# Editing a minibinder against a Nocardia stercoris stress protein

Target, a stress protein from Nocardia stercoris (possibly a single domain): MLIGGGSTVDPAEWYDVARRILDANRTGFLTTVCGGARTRMVEHKLDDAGIWFATSPRSRKFADIRSDPAVTYAVEDRAAGAYVTLYGPATVVDDLATRREQWSERARPYFPGGPEGDDFVLIRLVPDRIELWSLADSVLPEPRGLVPAVLVRSGDDWAVAAAERQ

Starting binder: FDLEAVEDPDLRAALIEALAEHRRLVGENGPGSALSSARDLAKKYGFTKDETRTFYEAVFSYLIIQN

All structures and binding outcomes here are computed rather than measured, and may be mistaken.

## Design 1: D2W and R23I

Q: How do tryptophan in the binder's opening loop and isoleucine in helix 1 compare with the reference, the best design so far?

A: The design scores far below it, with no reliable pose. In the reference, binder Asp2 forms a salt bridge with target Arg106, while binder Arg23 hydrogen-bonds to the target's Pro109 backbone and rests against Pro112. Neither hydrophobic replacement can supply those polar links, and either loss could matter.

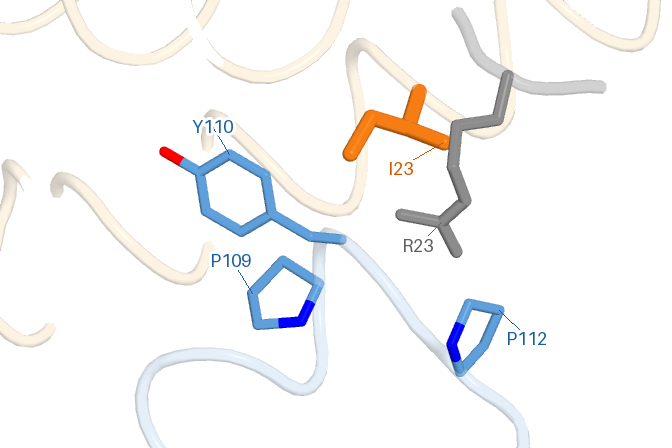
R23I near target Pro109, Tyr110 and Pro112, with the old side chain gray, the new one orange and target residues blue. Dashes in these pictures mark polar contacts in a single prediction; the text counts only contacts that most of the models share.

## Design 2: E4F

Q: What happens when phenylalanine replaces glutamate in the opening loop?

A: It scores above the reference and is carried forward. Binder Glu4 lay against target Arg106; Phe4 keeps that contact and also reaches Pro109. A flat ring probably covers the arginine and proline surfaces better than a carboxylate does.

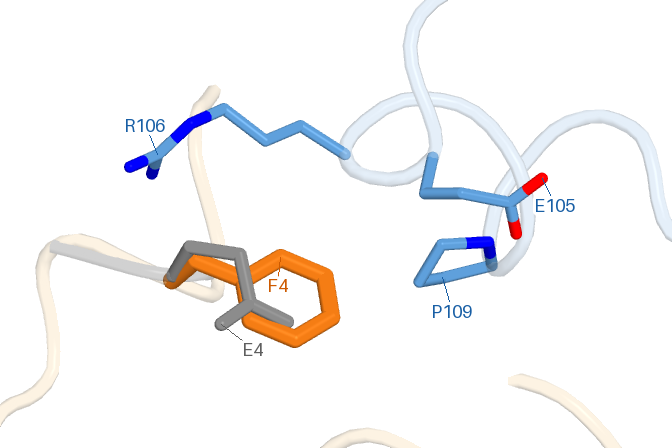
E4F with target Glu105, Arg106 and Pro109.

## Design 3: F1Y

Q: What does adding a hydroxyl to the binder's first residue do?

A: The design scores about level with the reference, which stays. Like Phe1, binder Tyr1 hydrogen-bonds to target Glu43 and Tyr110 through its backbone, which may explain why the hydroxyl matters little. Binder Leu3 loses contact with Tyr110 at no evident net cost.

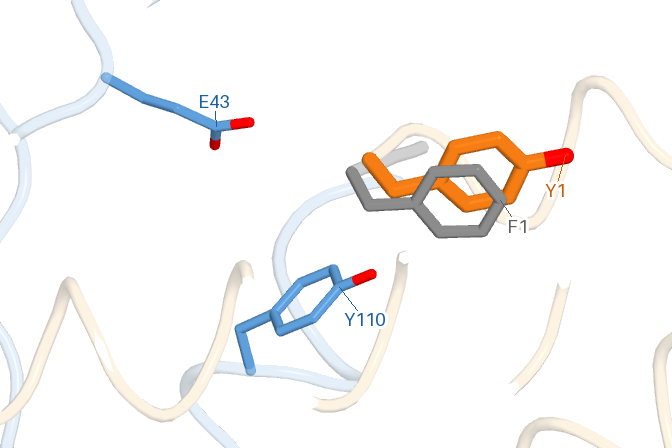
F1Y with target Glu43 and Tyr110.

## Design 4: F1V, L3K and L19R

Q: How do valine and lysine in the opening loop fare alongside arginine in helix 1?

A: Together they score far below the reference, and the binder cannot be placed confidently. Binder Leu3 and Leu19 both covered target Pro109 and Tyr110. Burying charges there is probably costly, though the loss of the binder's Phe1 ring may contribute.

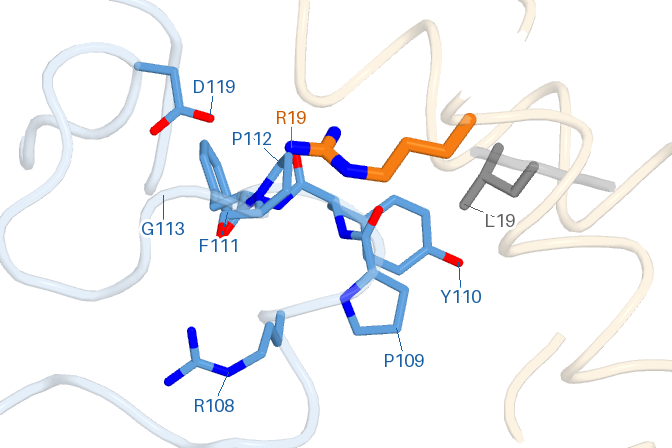
L19R laid onto the reference's pose, near target Pro109, Tyr110 and Pro112.

## Design 5: Y62K

Q: What follows from exchanging a helix 3 tyrosine for lysine?

A: This edit alone scores far below the reference, leaving the pose uncertain. Binder Tyr62 sat against target Tyr110. A flexible, charged chain is likely a poor substitute for a broad ring beside that aromatic residue.

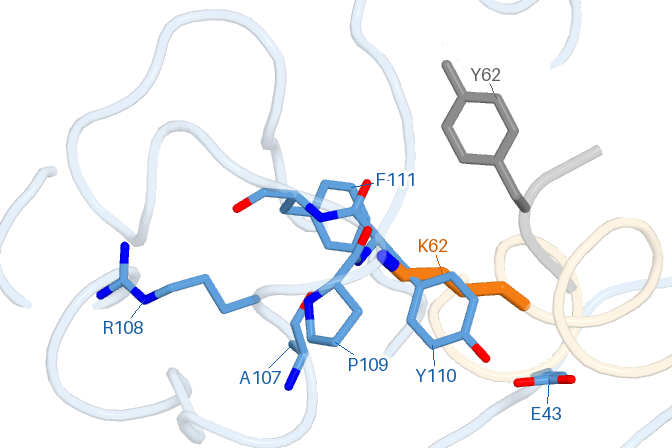
Y62K laid onto the reference's pose, near target Pro109, Tyr110 and Phe111.

## Design 6: A58F and S61F

Q: What is the effect of two phenylalanines in helix 3?

A: The pair scores far below the reference. Binder Ala58 fitted against target Tyr110, which Phe58 only grazes. Binder Phe61 touches target Glu43 and Tyr110 but lacks Ser61's hydrogen bond to Glu43, and binder Ile64 loses contact with target Val42 and Glu43. One or both rings may crowd the helix out of position.

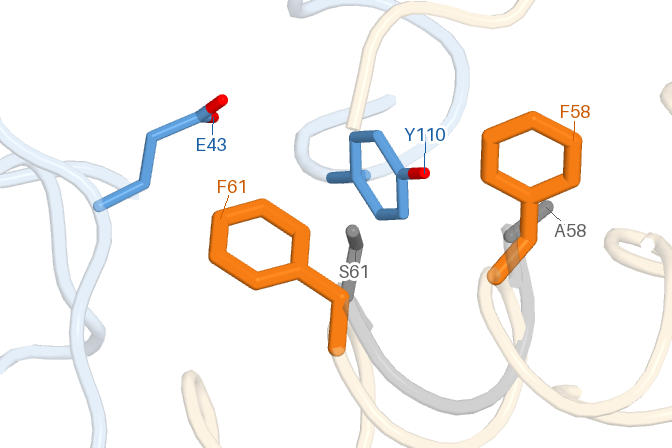
S61F and A58F with target Glu43 and Tyr110.

## Design 7: L19Y and Y62V

Q: How does tyrosine in helix 1 combine with valine in helix 3?

A: The result scores far below the reference and has no dependable pose. Binder Leu19 and Tyr62 both met target Tyr110. Valine may leave a gap, or the new tyrosine's hydroxyl may fit badly; the two effects cannot be separated.

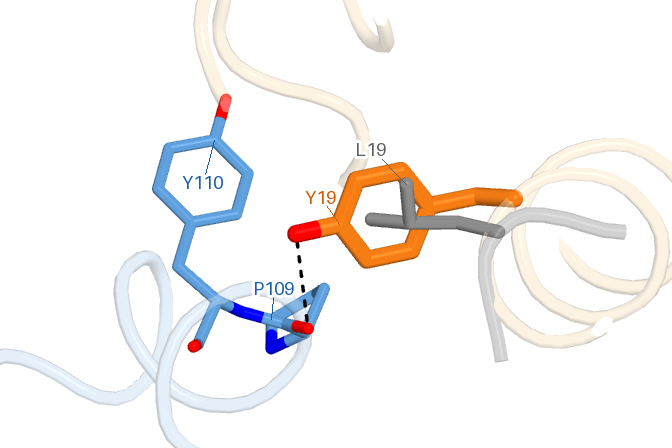
L19Y with target Pro109 and Tyr110.

## Design 8: L3R

Q: What does arginine do in place of the opening loop's leucine?

A: It scores far below the reference, with no convincing placement. Binder Leu3 covered target Pro109 and Tyr110. Since this is the only edit, it suggests that a long, charged side chain suits that largely nonpolar patch poorly.

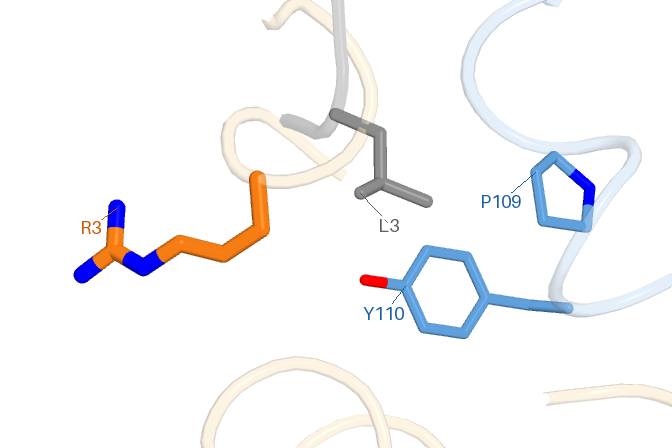
L3R with target Pro109 and Tyr110.

## Design 9: I65E and Q66N

Q: How do glutamate and asparagine fare at the end of helix 3?

A: They score far below the reference, and the pose is unresolved. Binder Ile65 nestled against target Thr55, Tyr110 and Phe111, whereas binder Gln66 only brushed target Ser56 and Ser59. A charge in the isoleucine's place seems the likelier cause, although neither edit is tested alone.

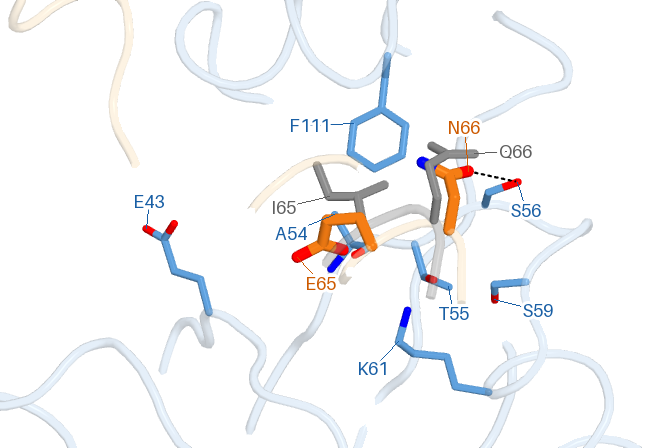
I65E and Q66N with target Thr55, Ser56, Ser59 and Phe111.

## Design 10: L3V, A5L and I64V

Q: What comes of two hydrophobic edits in the opening loop and one in helix 3?

A: This design scores far below the reference. Binder Val3 keeps target Tyr110 but loses Pro109, and binder Leu5 gains only a glancing touch on target Arg106. Binder Val64 retains its backbone bond to target Lys61 but loses Ile64's packing on Met41, Val42 and Glu43. The binder's Ala58 also leaves Tyr110, and its Ser61 stops bonding to Glu43, suggesting a general loosening.

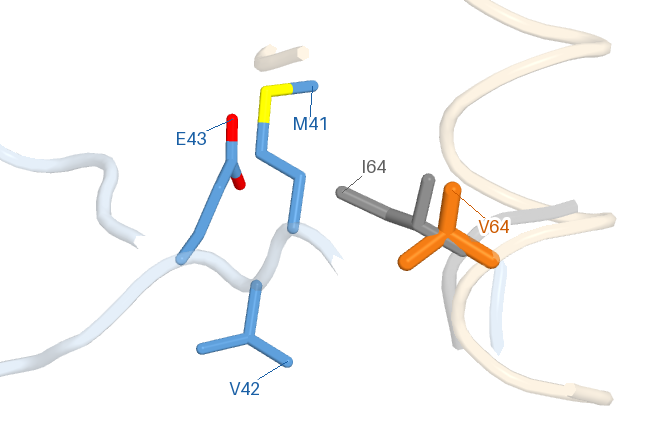
I64V with target Met41, Val42 and Glu43.

## Design 11: I65Y

Q: What happens when tyrosine replaces isoleucine near the end of helix 3?

A: The design scores below the reference. Binder Tyr65 still touches target Tyr110 and Phe111, and gains hydrogen bonds to Glu43 and the Ser56 backbone. However, Ile65's packing on target Thr55 and backbone bond to Lys61 disappear. A good nonpolar fit may matter more here than new hydrogen bonds.

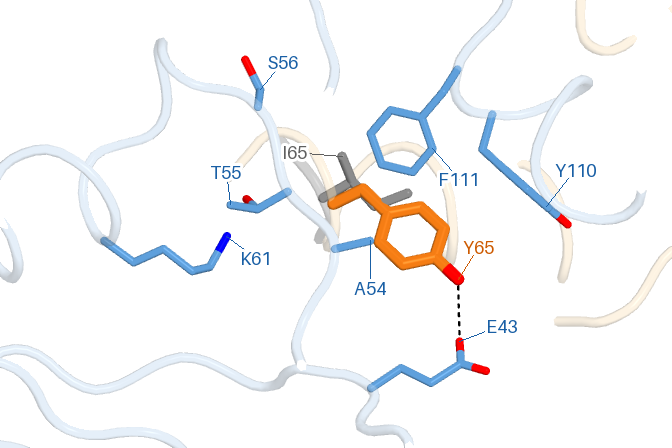
I65Y with target Glu43, Thr55, Ser56, Lys61, Tyr110 and Phe111.

## Design 12: L19F

Q: How does phenylalanine compare with this helix 1 leucine?

A: It scores about the same, so the reference stays. Binder Phe19 covers target Pro109 and Tyr110 as Leu19 did, but binder Leu3 loses Tyr110 and binder Ile16 loses Pro109. The larger ring may simply take over space from its neighbours.

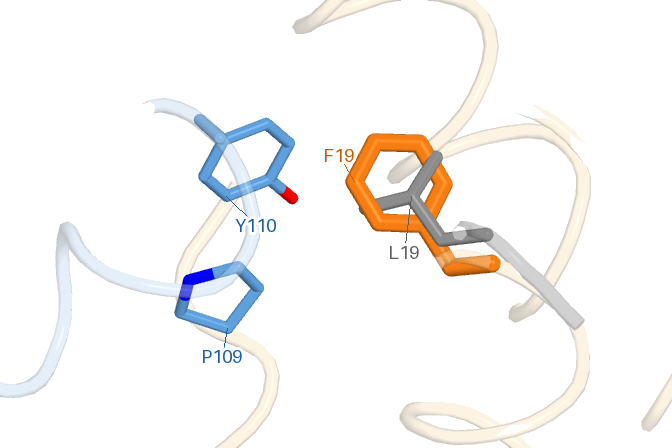
L19F with target Pro109 and Tyr110.

## Design 13: D2A, L3V and N67F

Q: What do two smaller opening-loop residues and a terminal phenylalanine do?

A: They score far below the reference, yielding no trustworthy pose. Binder Asp2 touched target Arg106, binder Leu3 covered Pro109 and Tyr110, and binder Asn67 hydrogen-bonded to target Arg60. The edits shorten the first two side chains and make the last nonpolar, so any could contribute.

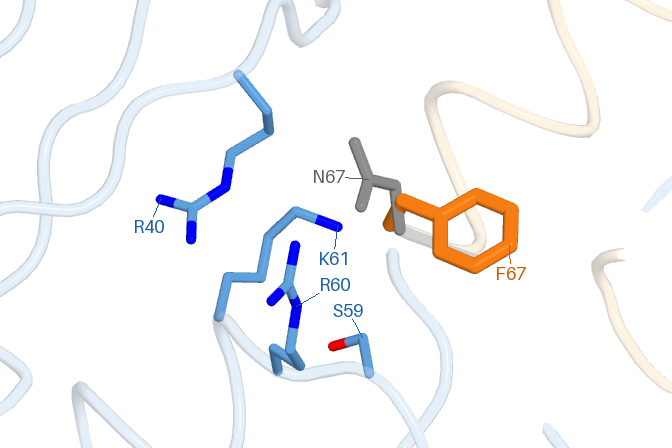
N67F with target Arg40, Ser59, Arg60 and Lys61.

## Design 14: F60R, I64S and N67D

Q: How do arginine and serine in helix 3 fare with a terminal aspartate?

A: The design scores above the reference, and all three edits are carried forward. Binder Asp67 keeps its backbone bond to target Arg60 and turns Asn67's side-chain hydrogen bond into a salt bridge. Binder Ser64 trades Ile64's packing for a hydrogen bond to the target's Met41 backbone. The binder's new Arg60 only skims Met41, where Phe60 had packed. The polar links plausibly outweigh the lost packing, but no edit can be credited individually.

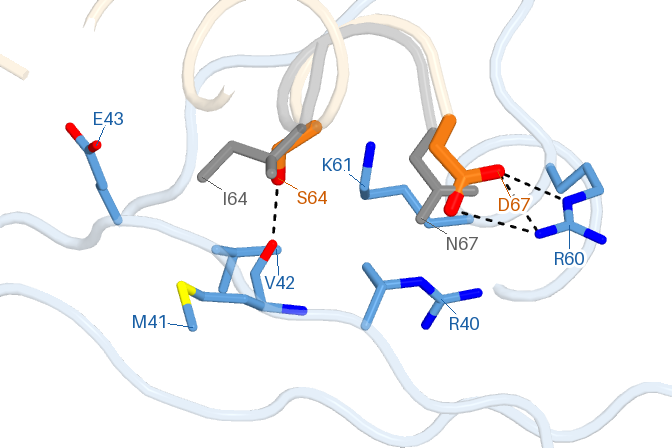
I64S and N67D with target Met41, Val42, Glu43, Arg60 and Lys61.

## Design 15: R23A, Y62V and I65V

Q: What follows from smaller side chains in helices 1 and 3?

A: The combination scores far below the reference, without a credible pose. Binder Arg23 touched target Pro112, binder Tyr62 met Tyr110, and binder Ile65 fitted against Thr55, Tyr110 and Phe111. Shortening all three probably leaves too little contact around this part of the target.

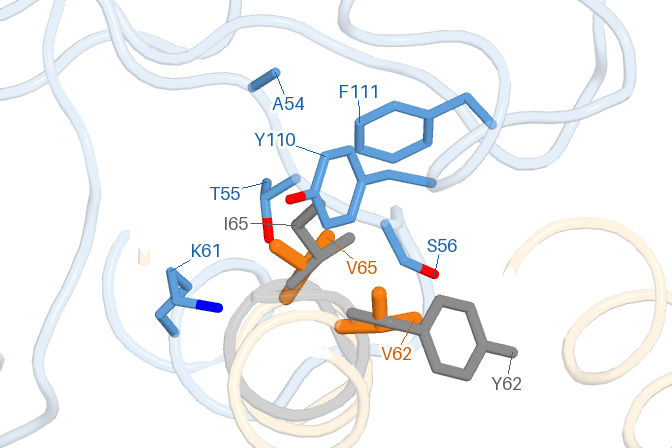
I65V and Y62V with target Thr55, Tyr110 and Phe111.

## Design 16: F1Y and H22F

Q: What happens when tyrosine at the first position accompanies phenylalanine in helix 1?

A: The pair scores above the reference and is carried forward. Binder Tyr1 keeps the backbone bonds to target Glu43 and Tyr110, and neither His22 nor Phe22 of the binder touches the target consistently. The contacts do not explain the gain. F1Y alone was neutral, which hints at H22F, but that comparison used an earlier reference.

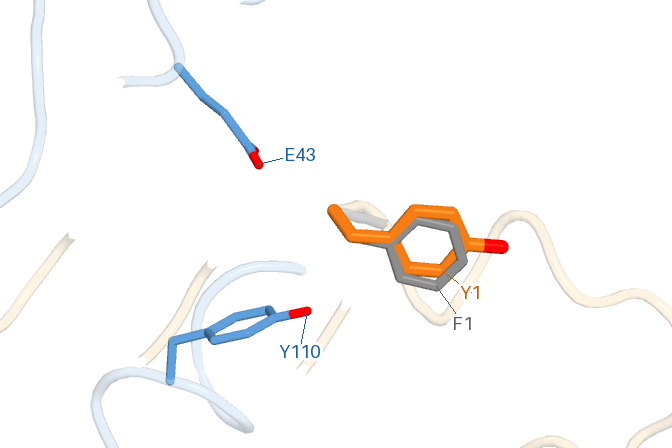
F1Y with target Glu43 and Tyr110.

## Design 17: F4Q, R23G and A58F

Q: How do glutamine in the opening loop, glycine in helix 1 and phenylalanine in helix 3 combine?

A: They score far below the reference, and no firm pose emerges. The edits remove binder Phe4's ring from target Arg106 and Pro109, strip away binder Arg23's link to the Pro109 backbone, and add bulk where binder Ala58 met target Tyr110. Glycine may also weaken the helix. The individual effects are unknown.

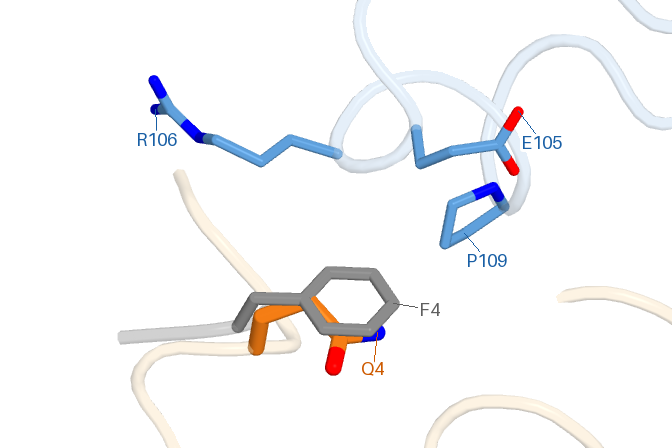
F4Q with target Glu105, Arg106 and Pro109.

## The resulting binder

Design 16 is the best overall and scores far above the start, with a confidently predicted interface. It carries F1Y, E4F, H22F, F60R, I64S and N67D.

Final binder: YDLFAVEDPDLRAALIEALAEFRRLVGENGPGSALSSARDLAKKYGFTKDETRTFYEAVRSYLSIQD

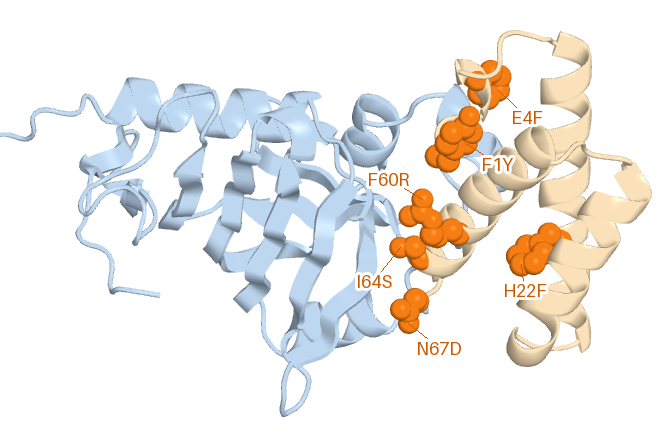
The final complex, with the target pale blue, the binder pale orange and side chains that differ from the start as orange spheres.

## What this target wants

The predictions favor hydrophobic cover over target Pro109 and Tyr110, supplied by binder Leu3, Ile16, Leu19 and Tyr62; phenylalanine is also tolerated at 19. They favor an aromatic ring at binder position 4, spanning target Arg106 and Pro109, and isoleucine at 65, against target Thr55, Tyr110 and Phe111.

Around this core, the favored design makes polar links: binder Asp2 to target Arg106, binder Arg23 to the Pro109 backbone, binder Ser61 to Glu43, binder Ser64 to the Met41 backbone and binder Asp67 to target Arg60. The evidence for these side chains comes from combined edits. Binder position 1 bonds through its backbone and accepts phenylalanine or tyrosine.

The clearest things to avoid, each predicted to be harmful alone, are arginine at binder position 3, lysine at 62 and tyrosine at 65. Combined edits also caution against charges at 19 or 65, bulky rings at 58 and 61, replacing Arg23, and shrinking Leu3, Tyr62 or Ile65.